# Tuning an antibody Fv against a bacterial pyridoxamine 5'-phosphate oxidase domain

A tryptophan is the landmark of this site, a large ring in a loop with acidic residues close by. The target is a bacterial pyridoxamine 5'-phosphate oxidase N-terminal domain-containing protein. Nothing here is measured: the structures and the effects on binding are all computational predictions.

Target sequence: MEEFKTAMGHLQEKFGNKDNLIGISTIALEPSTDGQPQPDARFVDAYYEDGAFYTVTYATTKKIQQITANPHVALCYVVDSFTATGRGENLGWVKAEKNLELAAKLREIFAEWYQDANNDEDPNTCILKVTLEQGLWNFPHEGRSTAIDFMAKTVVHKG

Starting Fv: VH: QVQLQQSGAELMKPGASVKISCKATGYTSNRHSIEWVKQRPGHGLEWIGEIIPFLGLINYNEKFKGKATFTADTSSNTAYMQLSSLTSEDSAVYYCARLLQHPYVRKIYWGQGTSVTVSS VL: DIKMTQSPSSMYASLGERVTITCKASQDINNFLSWFQQKPGKSPKTLIYRTDYLEDGVPSRFSGSGSGQDYSLTISSLEYEDMGIYYCLQLYSSRLTFGSGTKLEIK

Predicted complex (target, then binder):
């Protein structure tokens, strides 16, 4: 528990209060030509808080349709080798009453581009939440890694 | 508001090396590059190259390969350019600039410039 | 490299006049064109990004237009503080290239 709180503190320090570029992989609606499930992926700008990443997108996009059908996602952060699995959830319109405080925070965090890219009056402008389940923070230059189980609230260090 | 603060003016002798710093503050997006630009009278503005921290990449203009070396310290939000084997041709004002590389918006934010004078 | 051909190289204009500066790219740059102003001894000040978006704090007398290869900066009514050198800059390619500049002087 103390190691988990420490790890969460490090994640907040690393990702908190800024616009993070992350890769999100989802399960495609259509299987591959051999009938197997197929991943799909894209980059998003995300705000991190308390074991979740939040992004503003449109409800009509492929990623939202895919997450609606299958909420399992993977994420990666290029620079420091952080990867995770989690669950995606469309929280709904940025102007929905339940979202007003979070949307205001996202407009502040994404202020460098938000109003050029988004139309808040469009009811399809929505918040995607990705709740983390398993994470791996790899420190290759130090020969170590940290595995985080967000569900069990446990941490395993290697190296 | 985004601000870029460069290190101060340098008076250098031929053959020496100089390291210019560029500290960026007031931004929230890590989707950016730090661009380096040389300006001197009669030669216009010349792109030296860029460092792209979120991709871990460095790109040099071929003209400046071997002359300029880029590094960055992400913990302090500071980028550096080192100029080696200085000659009078290196006397110029050097700018750093932060280029926001968002797919919807590309904005550039300029530092105040660093004057480098190479005396004979 | 994407060549940026800027014109005119210099001009004189009177207070209150409409001023237009042009910039031609050697290829389509998908509106990734910025305009900046530089006064003597000062750092560059961005005026316009993505062809026609006005940077915060820039007076509304400045405007940009264009598409493809052809772009313009317009000052609708020239003021004394507008003296300086104006540059275009393409941000389409990672290898940034600049116009040669337009020196604007007021009678």
């Amino acid at each position: 528990m103390e190691e988990f709180k420490t790890a969460m503190g490090h994640l907040q320090e690393k990702f908190g209060n800024k616009d993070n570029l992350i890769g999100i992989s989802t399960i495609a609606l259509e299987p591959s030509t051999d009938g197997q499930p197929q991943p799909d992926a894209r980059f998003v700008d995300a705000y991190y808080e308390d074991g979740a990443f939040y992004t503003v997108t449109y409800a009509t996009t492929k990623k939202i349709q895919q997450i609606t059908a299958n909420p399992h996602v993977a994420l990666c952060y290029v620079v420091d080798s952080f990867t995770a699995t989690g669950r995606g959830e469309n929280l709904g319109w940025v102007k929905a009453e339940k979202n007003l405080e979070l949307a205001a925070k996202l407009r502040e965090i994404f202020a460098e581009w938000y109003q050029d890219a988004n139309n808040d009056e469009d009811p399809n402008t929505c918040i995607l939440k990705v709740t983390l389940e398993q994470g791996l923070w790899n420190f290759p230059h130090e020969g170590r890694s940290t595995a985080i189980d967000f569900m069990a609230k446990t941490v395993v260090h290697k190296g | 508001q985004v601000q870029l603060q460069q290190s101060g003016a340098e008076l250098m002798k031929p053959g020496a090396s100089v390291k210019i710093s560029c500290k960026a503050t007031g931004y929230t997006s890590n989707r950016h590059s730090i661009e380096w630009v040389k300006q001197r009278p009669g030669h216009g503005l010349e792109w030296i190259g860029e460092i792209i921290p979120f991709l871990g990449l460095i790109n040099y203009n071929e003209k400046f390969k071997g002359k300029a070396t880029f590094t960055a310290d992400t913990s302090s939000n500071t980028a550096y350019m080192q100029l080696s084997s200085l000659t009078s041709e290196d006397s110029a004002v050097y700018y750093c600039a932060r280029l926001l590389q968002h797919p919807y918006v590309r904005k550039i934010y300029w530092g105040q410039g660093t004057s480098v004078t190479v005396s004979s | 490299d994407i060549k940026m051909t800027q014109s005119p190289s210099s001009m004189y204009a009177s207070l209150g006049e409409r001023v237009t500066i042009t910039c031609k790219a050697s290829q389509d740059i998908n509106n990734f064109l910025s305009w900046f102003q530089q006064k003597p001894g000062k750092s560059p000040k961005t005026l316009i990004y993505r062809t026609d978006y006005l940077e915060d704090g820039v007076p509304s007398r400045f405007s940009g237009s264009g598409s493809g290869q052809d772009y313009s900066l317009t000052i609708s009514s020239l003021e004394y503080e507008d003296m300086g050198i104006y540059y275009c800059l393409q941000l389409y390619s990672s290898r940034l290239t600049f116009g040669s500049g337009t020196k604007l002087e007021i009678k």

Numbering is sequential along each chain. Antibody residues are marked VH or VL, and unmarked residues belong to the target. At the start, CDR-H3 lies against Glu112, Trp113 and Asp116, while CDR-H1 meets the Asp19 loop and the strand residues Leu21, Asp45 and Tyr77. Each mutant is built on the baseline, meaning the best design so far.

## 1. VH 54 and 100

The mutant has valine in place of VH Phe54 (CDR-H2), which packs on Leu21, and phenylalanine in place of VH Leu100 (CDR-H3), which packs on Glu112. Computed against the starting design, it is positive for binding, and both replacements carry forward.

The valine rests on Val79 instead, and the new ring reaches Trp113 as well as Glu112, though VH Ser29 loses its hydrogen bonds to Asp19 and Glu112. Aromatic packing may help, but the two replacements are not tested separately here.

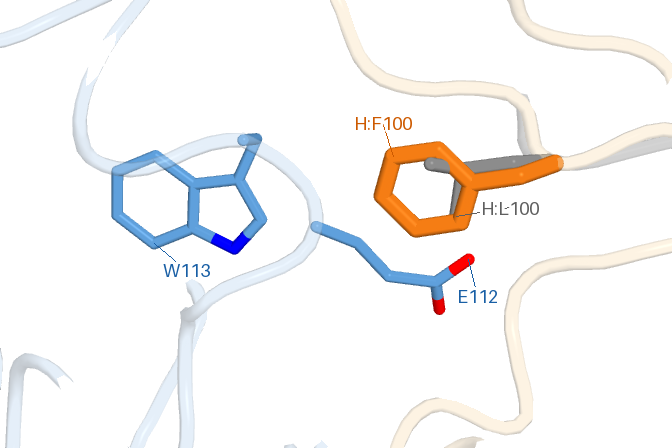
Phenylalanine in place of VH Leu100 near Glu112 and Trp113, with the old side chain gray, the new one orange and target residues blue. Dashes in these pictures mark polar contacts in a single prediction; the description keeps to bonds found in a majority of the models.

## 2. VH 30 and 105

Aspartate goes in place of VH Asn30 (CDR-H1), which hydrogen-bonds to Tyr77, and lysine in place of VH Val105 (CDR-H3), which packs on Trp113 and Asp116. The pair is likely to be highly beneficial for binding, and becomes the baseline.

The aspartate keeps the Tyr77 bond and adds a salt bridge to Lys18 and hydrogen bonds to the backbone of Asp19 and Leu21. The lysine pairs with Asp116 and bonds to the Glu112 backbone, taking over from VH Lys107. Both charges find opposite partners, so either could contribute.

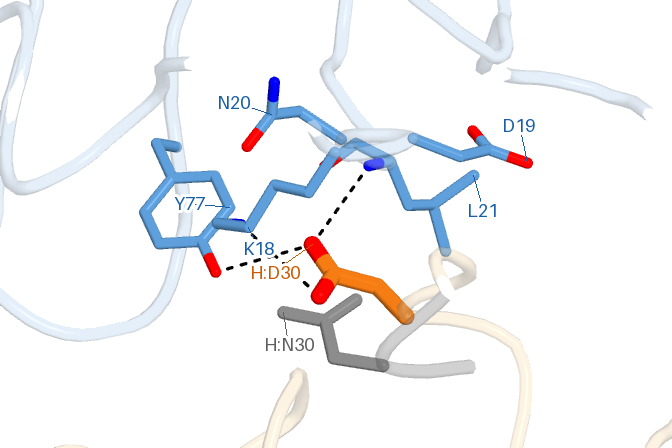
Aspartate in place of VH Asn30, with Lys18, Asp19, Leu21 and Tyr77.

## 3. VH 31, 53, 100 and 105

Here we have lysine in place of VH Arg31, which salt-bridges Asp45; leucine in place of VH Pro53, which grazes Val79; tyrosine in place of VH Phe100, on Glu112 and Trp113; and glutamate in place of VH Lys105, the partner of Asp116. The change badly hurts predicted binding.

No reliable pose emerges. Glutamate facing Asp116 would be repulsive, and lysine lacks arginine's broad hydrogen-bonding head, but no single culprit can be picked out.

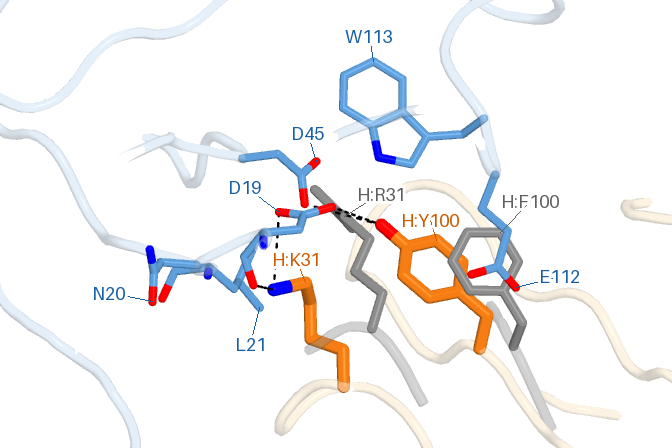
Lysine in place of VH Arg31 and tyrosine in place of VH Phe100, with Leu21, Asp45, Glu112 and Trp113.

## 4. VH 28 and 104

This one puts isoleucine in place of VH Thr28, which hydrogen-bonds to the backbones of Asp19 and Ile109, and glutamine in place of VH Tyr104, which packs on Asp116 and Ala117. The modelled interface binds far worse.

Its placement is uncertain. Losing a small polar group in CDR-H1 or an aromatic surface in CDR-H3 could each be responsible.

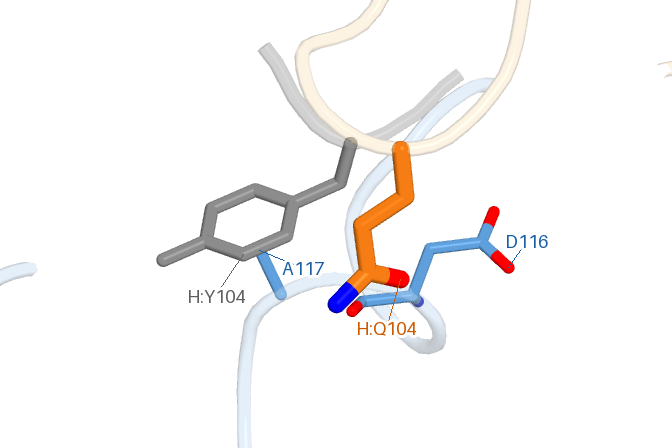
Glutamine in place of VH Tyr104 near Asp116 and Ala117, with the mutant laid onto the earlier design's pose.

## 5. VH 30 and 109

Serine goes in place of VH Asp30, with its bonds to Lys18, Asp19, Leu21 and Tyr77, and phenylalanine in place of VH Tyr109 (CDR-H3), which hydrogen-bonds to Glu112. The computed verdict is a large loss.

The Fv no longer docks convincingly. Serine is short and uncharged, so it probably cannot maintain the aspartate's network, although the missing tyrosine hydroxyl could also matter.

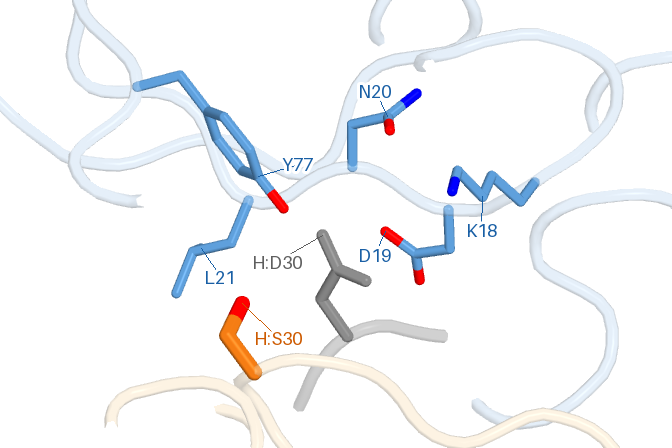
Serine in place of VH Asp30, with Lys18, Asp19, Leu21 and Tyr77.

## 6. VH 100 and 102

The replacements are histidine in place of VH Phe100, on Glu112 and Trp113, and threonine in place of VH His102, which packs on Trp113 and bonds to Asp45. Computed against the baseline, this is strongly negative for binding.

There is no dependable pose to inspect. Both side chains shrink beside Trp113, which plausibly leaves its ring poorly covered.

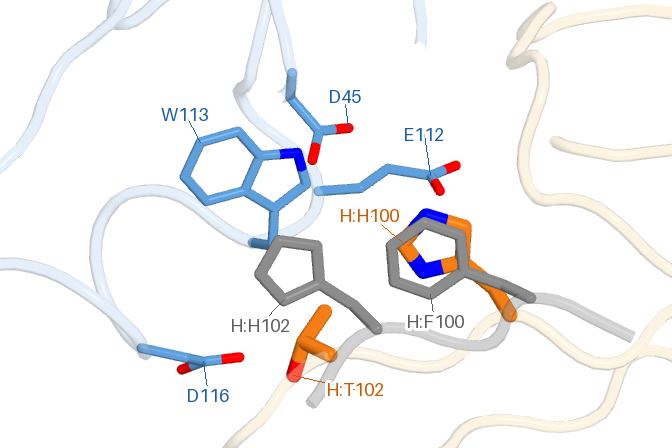
Histidine in place of VH Phe100 and threonine in place of VH His102, with Asp45, Glu112, Trp113 and Asp116.

## 7. VH 29, 55, 56 and 102

Isoleucine goes in place of VH Ser29, which bonds to Asp19, and phenylalanine in place of VH His102, beside Asp45 and Trp113. CDR-H2 gets valine in place of VH Leu55 and aspartate in place of VH Gly56, both only brushing Val79. The set is likely to be very detrimental to binding.

The model cannot settle on a complex. Removing hydrogen-bonding groups next to target aspartates is one possible cause among several.

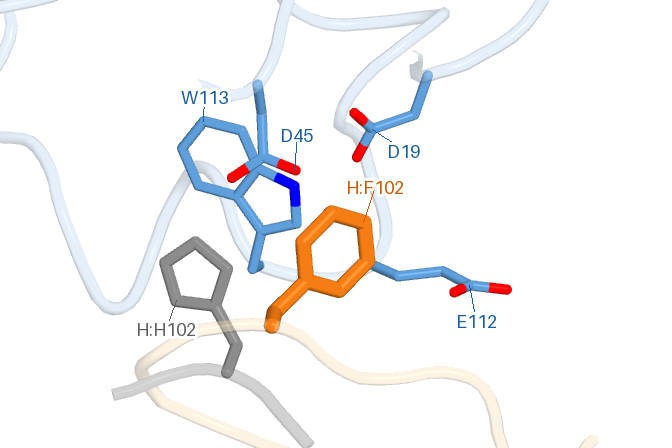
Phenylalanine in place of VH His102, with Asp19, Asp45, Glu112 and Trp113.

## 8. VH 102 and 105

This mutant has tyrosine in place of VH His102, which touches Asp45 and Trp113, and glycine in place of VH Lys105, which holds Glu112 and Asp116. The change hurts predicted binding by a wide margin.

The tyrosine keeps Trp113 and bonds to Asp116 rather than Asp45, while the glycine makes no lasting contact. VH Tyr27 gains Asn17, Glu108 and the target's Lys105, but VH Thr28, VH Val54 and VH Tyr109 lose contacts. A vacated position 105 and a looser CDR-H3 may outweigh the gains.

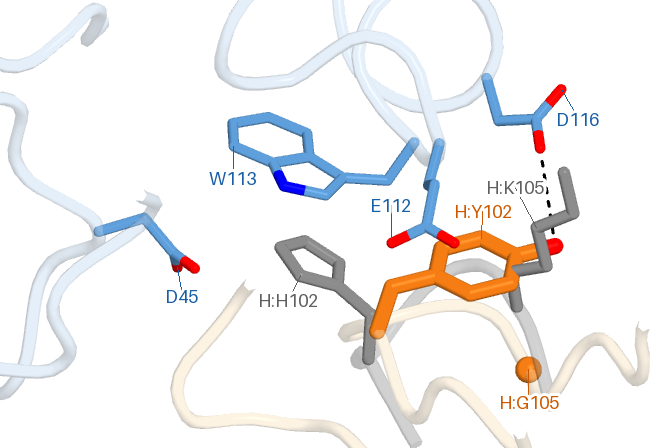
Tyrosine in place of VH His102 and glycine in place of VH Lys105, with Asp45, Glu112, Trp113 and Asp116.

## 9. VH 29 and 30

Arginine goes in place of VH Ser29, which sits against Asp19, and asparagine in place of VH Asp30, the partner of Lys18. In the prediction, this interface binds much worse.

No trustworthy pose results. Asparagine gives up the salt bridge, but the starting design docks with it, so I suspect the bulky arginine also crowds the loop.

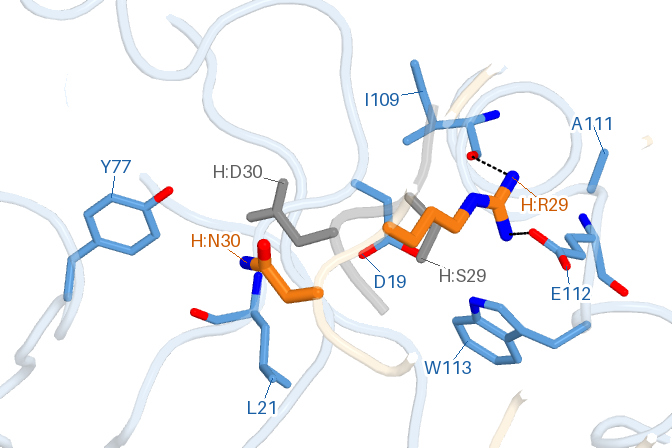
Asparagine in place of VH Asp30 and arginine in place of VH Ser29, with Asp19, Leu21, Tyr77 and Glu112.

## 10. VH 28 and 105

Here it is asparagine in place of VH Thr28, bonded to the Asp19 and Ile109 backbones, and valine in place of VH Lys105, bonded to Glu112 and Asp116. The computed verdict is a gain, and both enter the baseline.

The asparagine keeps the Asp19 backbone bond and packs on Lys18. The valine packs on Trp113, and VH Lys107 recovers the Glu112 backbone. A salt bridge from position 105 thus looks dispensable, which suggests that the aspartate matters more in mutant 2.

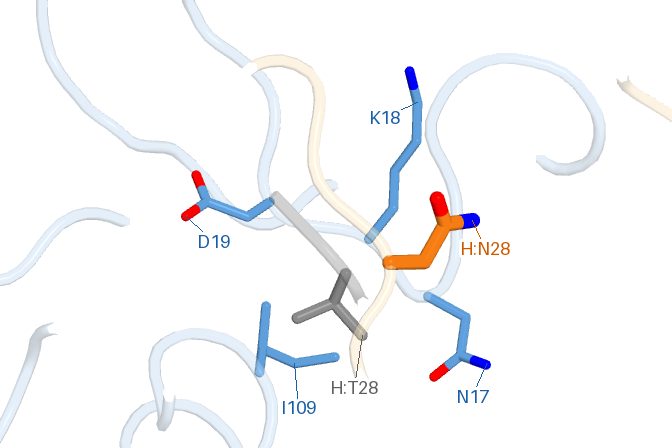
Asparagine in place of VH Thr28, with Asn17, Lys18, Asp19 and Ile109.

## 11. VH 54 and 104

Methionine goes in place of VH Val54, which only skims Tyr77 and Val79, and glycine in place of VH Tyr104, which packs on Ala117. Computed against the baseline, the pair is negative for binding.

The methionine packs on Leu21 and Val79, but the glycine holds nothing and VH Val105 comes off Trp113. The tyrosine may support CDR-H3, an idea that also fits mutant 4.

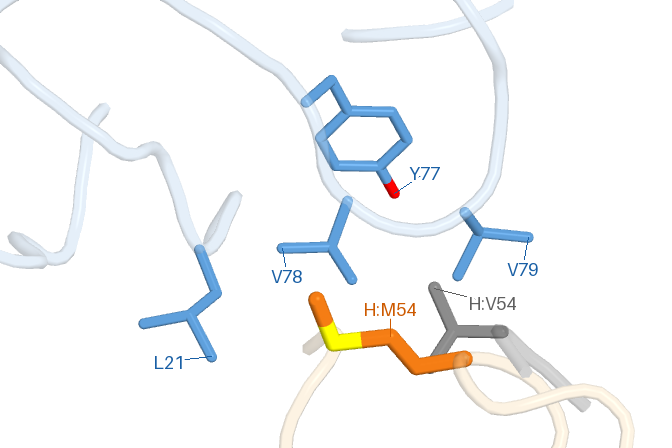
Methionine in place of VH Val54, with Leu21, Tyr77, Val78 and Val79.

## 12. VH 58 and 100

The mutant carries threonine in place of VH Ile58 (CDR-H2), which has no stable target contact, and leucine in place of VH Phe100, on Glu112 and Trp113. It is likely to be about neutral for binding, so the baseline stays.

The threonine stays clear of the target, the leucine touches only Glu112, and VH Lys107 loses its backbone bond. The ring's contact with Trp113 seems to be worth little in this setting, unless the threonine compensates.

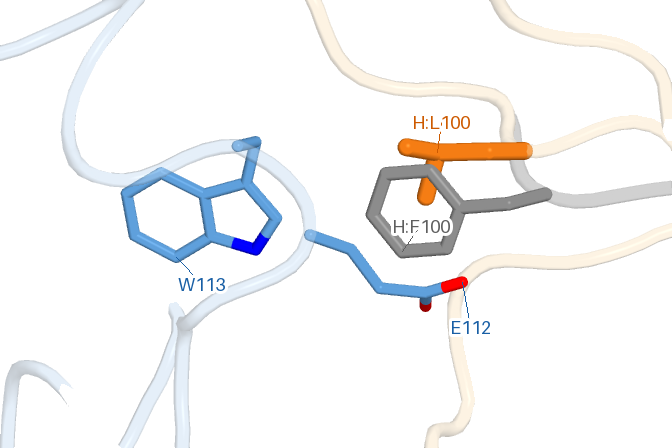
Leucine in place of VH Phe100, with Glu112 and Trp113.

## 13. VH 32 and 109, VL 55 and 91

This has alanine in place of VH His32 (CDR-H1), arginine in place of VH Tyr109, methionine in place of VL Glu55 (CDR-L2) and valine in place of VL Leu91 (CDR-L3). Only the tyrosine has a steady target contact, its bond to Glu112. The change helps predicted binding, and all four carry forward.

None of the new residues engages the target steadily. VH Tyr27 picks up Asn17, Glu108 and the target's Lys105, but it does so in mutant 8 too, so contacts alone do not explain the gain. A more positive Fv may suit this acidic patch. The Tyr109 bond appears expendable, pointing to the loss of VH Asp30 in mutant 5.

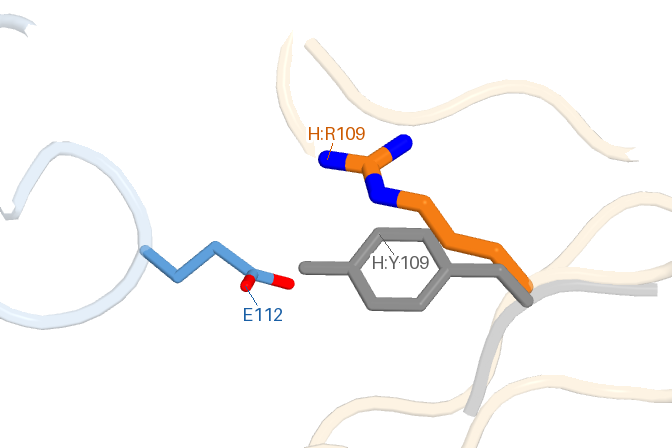
Arginine in place of VH Tyr109, with Glu112.

## 14. VH 29 and 31

Tyrosine goes in place of VH Ser29, bonded to Asp19, and lysine in place of VH Arg31, paired with Asp45. The interface is predicted to bind far worse.

The pose becomes unreliable. Position 29 may lack room for a ring, and a positive charge alone may not be enough at 31. Both readings fit earlier mutants, though neither replacement is isolated.

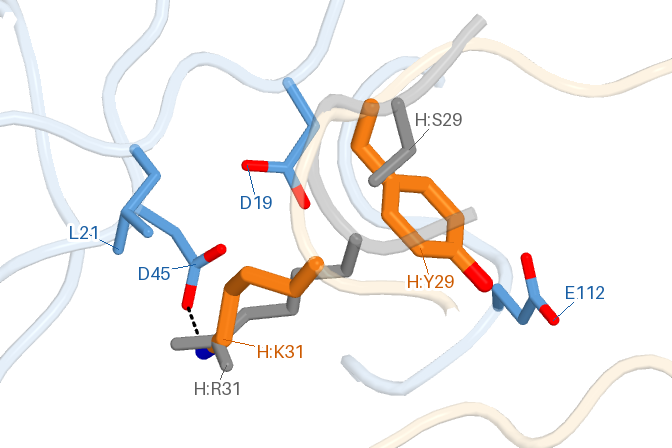
Lysine in place of VH Arg31 and tyrosine in place of VH Ser29, with Asp19, Leu21, Asp45 and Glu112.

## 15. VH 28, 30 and 100, VL 49

CDR-H1 gets arginine in place of VH Asn28, bonded to Asp19, and serine in place of VH Asp30, which spans Lys18 to Leu21 and Tyr77. With them come tryptophan in place of VH Phe100, on Glu112 and Trp113, and asparagine in place of framework VL Tyr49, which holds Asp116. The computed verdict is a heavy loss.

No credible complex forms. Serine at 30 is again a suspect, but both ends of the interface are disturbed.

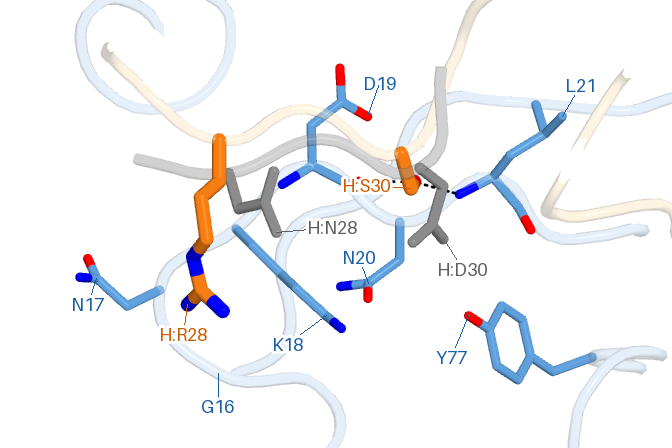
Serine in place of VH Asp30 and arginine in place of VH Asn28, with Lys18, Asp19, Leu21 and Tyr77.

## 16. VH 28 and 30

Tyrosine goes in place of VH Asn28, bonded to the Asp19 backbone, and alanine in place of VH Asp30, with its network around Lys18 and Tyr77. Computed against the baseline, this is sharply negative for binding.

The tyrosine finds no steady partner and the alanine only packs on Leu21. VH Tyr27 shifts over to Lys18 and Asp19. CDR-H1 probably slips once its polar anchors are gone.

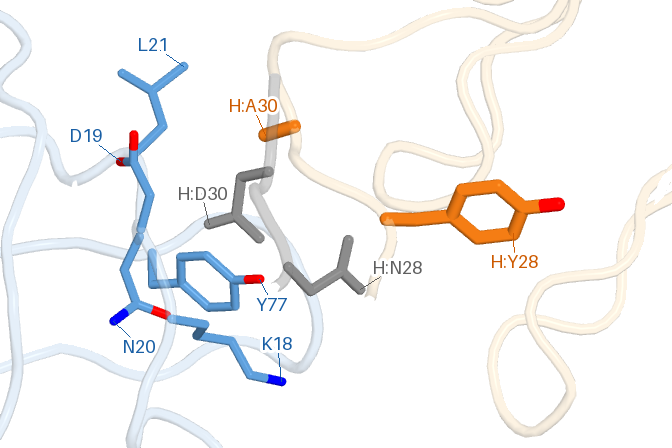
Alanine in place of VH Asp30 and tyrosine in place of VH Asn28, with Lys18, Asp19, Leu21 and Tyr77.

## The best design and what the target wants

Mutant 13 is the best overall, with a confidently modelled interface and much better predicted binding than the start. It differs from the start by VH Asn28, Asp30, Ala32, Val54, Phe100 and Arg109, and VL Met55 and Val91.

Final Fv: VH: QVQLQQSGAELMKPGASVKISCKATGYNSDRASIEWVKQRPGHGLEWIGEIIPVLGLINYNEKFKGKATFTADTSSNTAYMQLSSLTSEDSAVYYCARLFQHPYVRKIRWGQGTSVTVSS VL: DIKMTQSPSSMYASLGERVTITCKASQDINNFLSWFQQKPGKSPKTLIYRTDYLMDGVPSRFSGSGSGQDYSLTISSLEYEDMGIYYCLQVYSSRLTFGSGTKLEIK

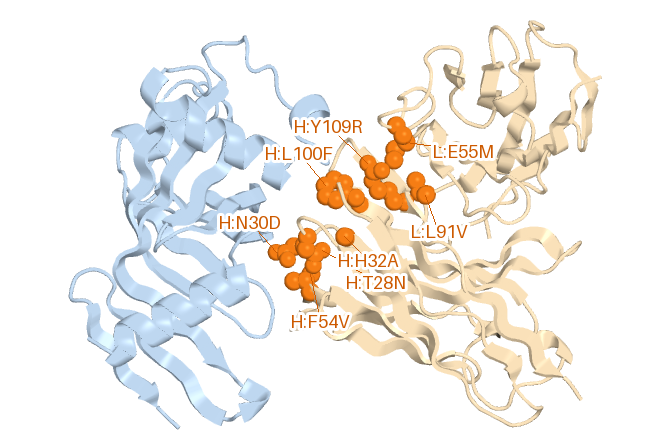
The whole final complex, with the target pale blue, the binder pale orange and the side chains that differ from the start as orange spheres.

The predictions favor a polar CDR-H1 fitted closely to the Lys18–Leu21 stretch. The best-supported choice is aspartate at VH 30, whose charge suits Lys18 and whose oxygens can accept hydrogen bonds from Tyr77 and the backbone. Around it, they favor small polar residues at VH 28 and 29, and arginine at VH 31 for Asp45.

On the Trp113 side, they favor phenylalanine or leucine at VH 100, histidine at 102, tyrosine at 104 and valine or lysine at 105. VH Arg98 and VH Lys107 hold Glu112 in the final model, and VL Tyr49 holds Asp116, though their individual worth is untested.

The things to avoid are bulky or greasy residues at VH 28 and 29, loss of the carboxylate at VH 30, an acid facing Asp116, and glycine at VH 104 or 105. Every mutant combines replacements, so each of these preferences is an inference.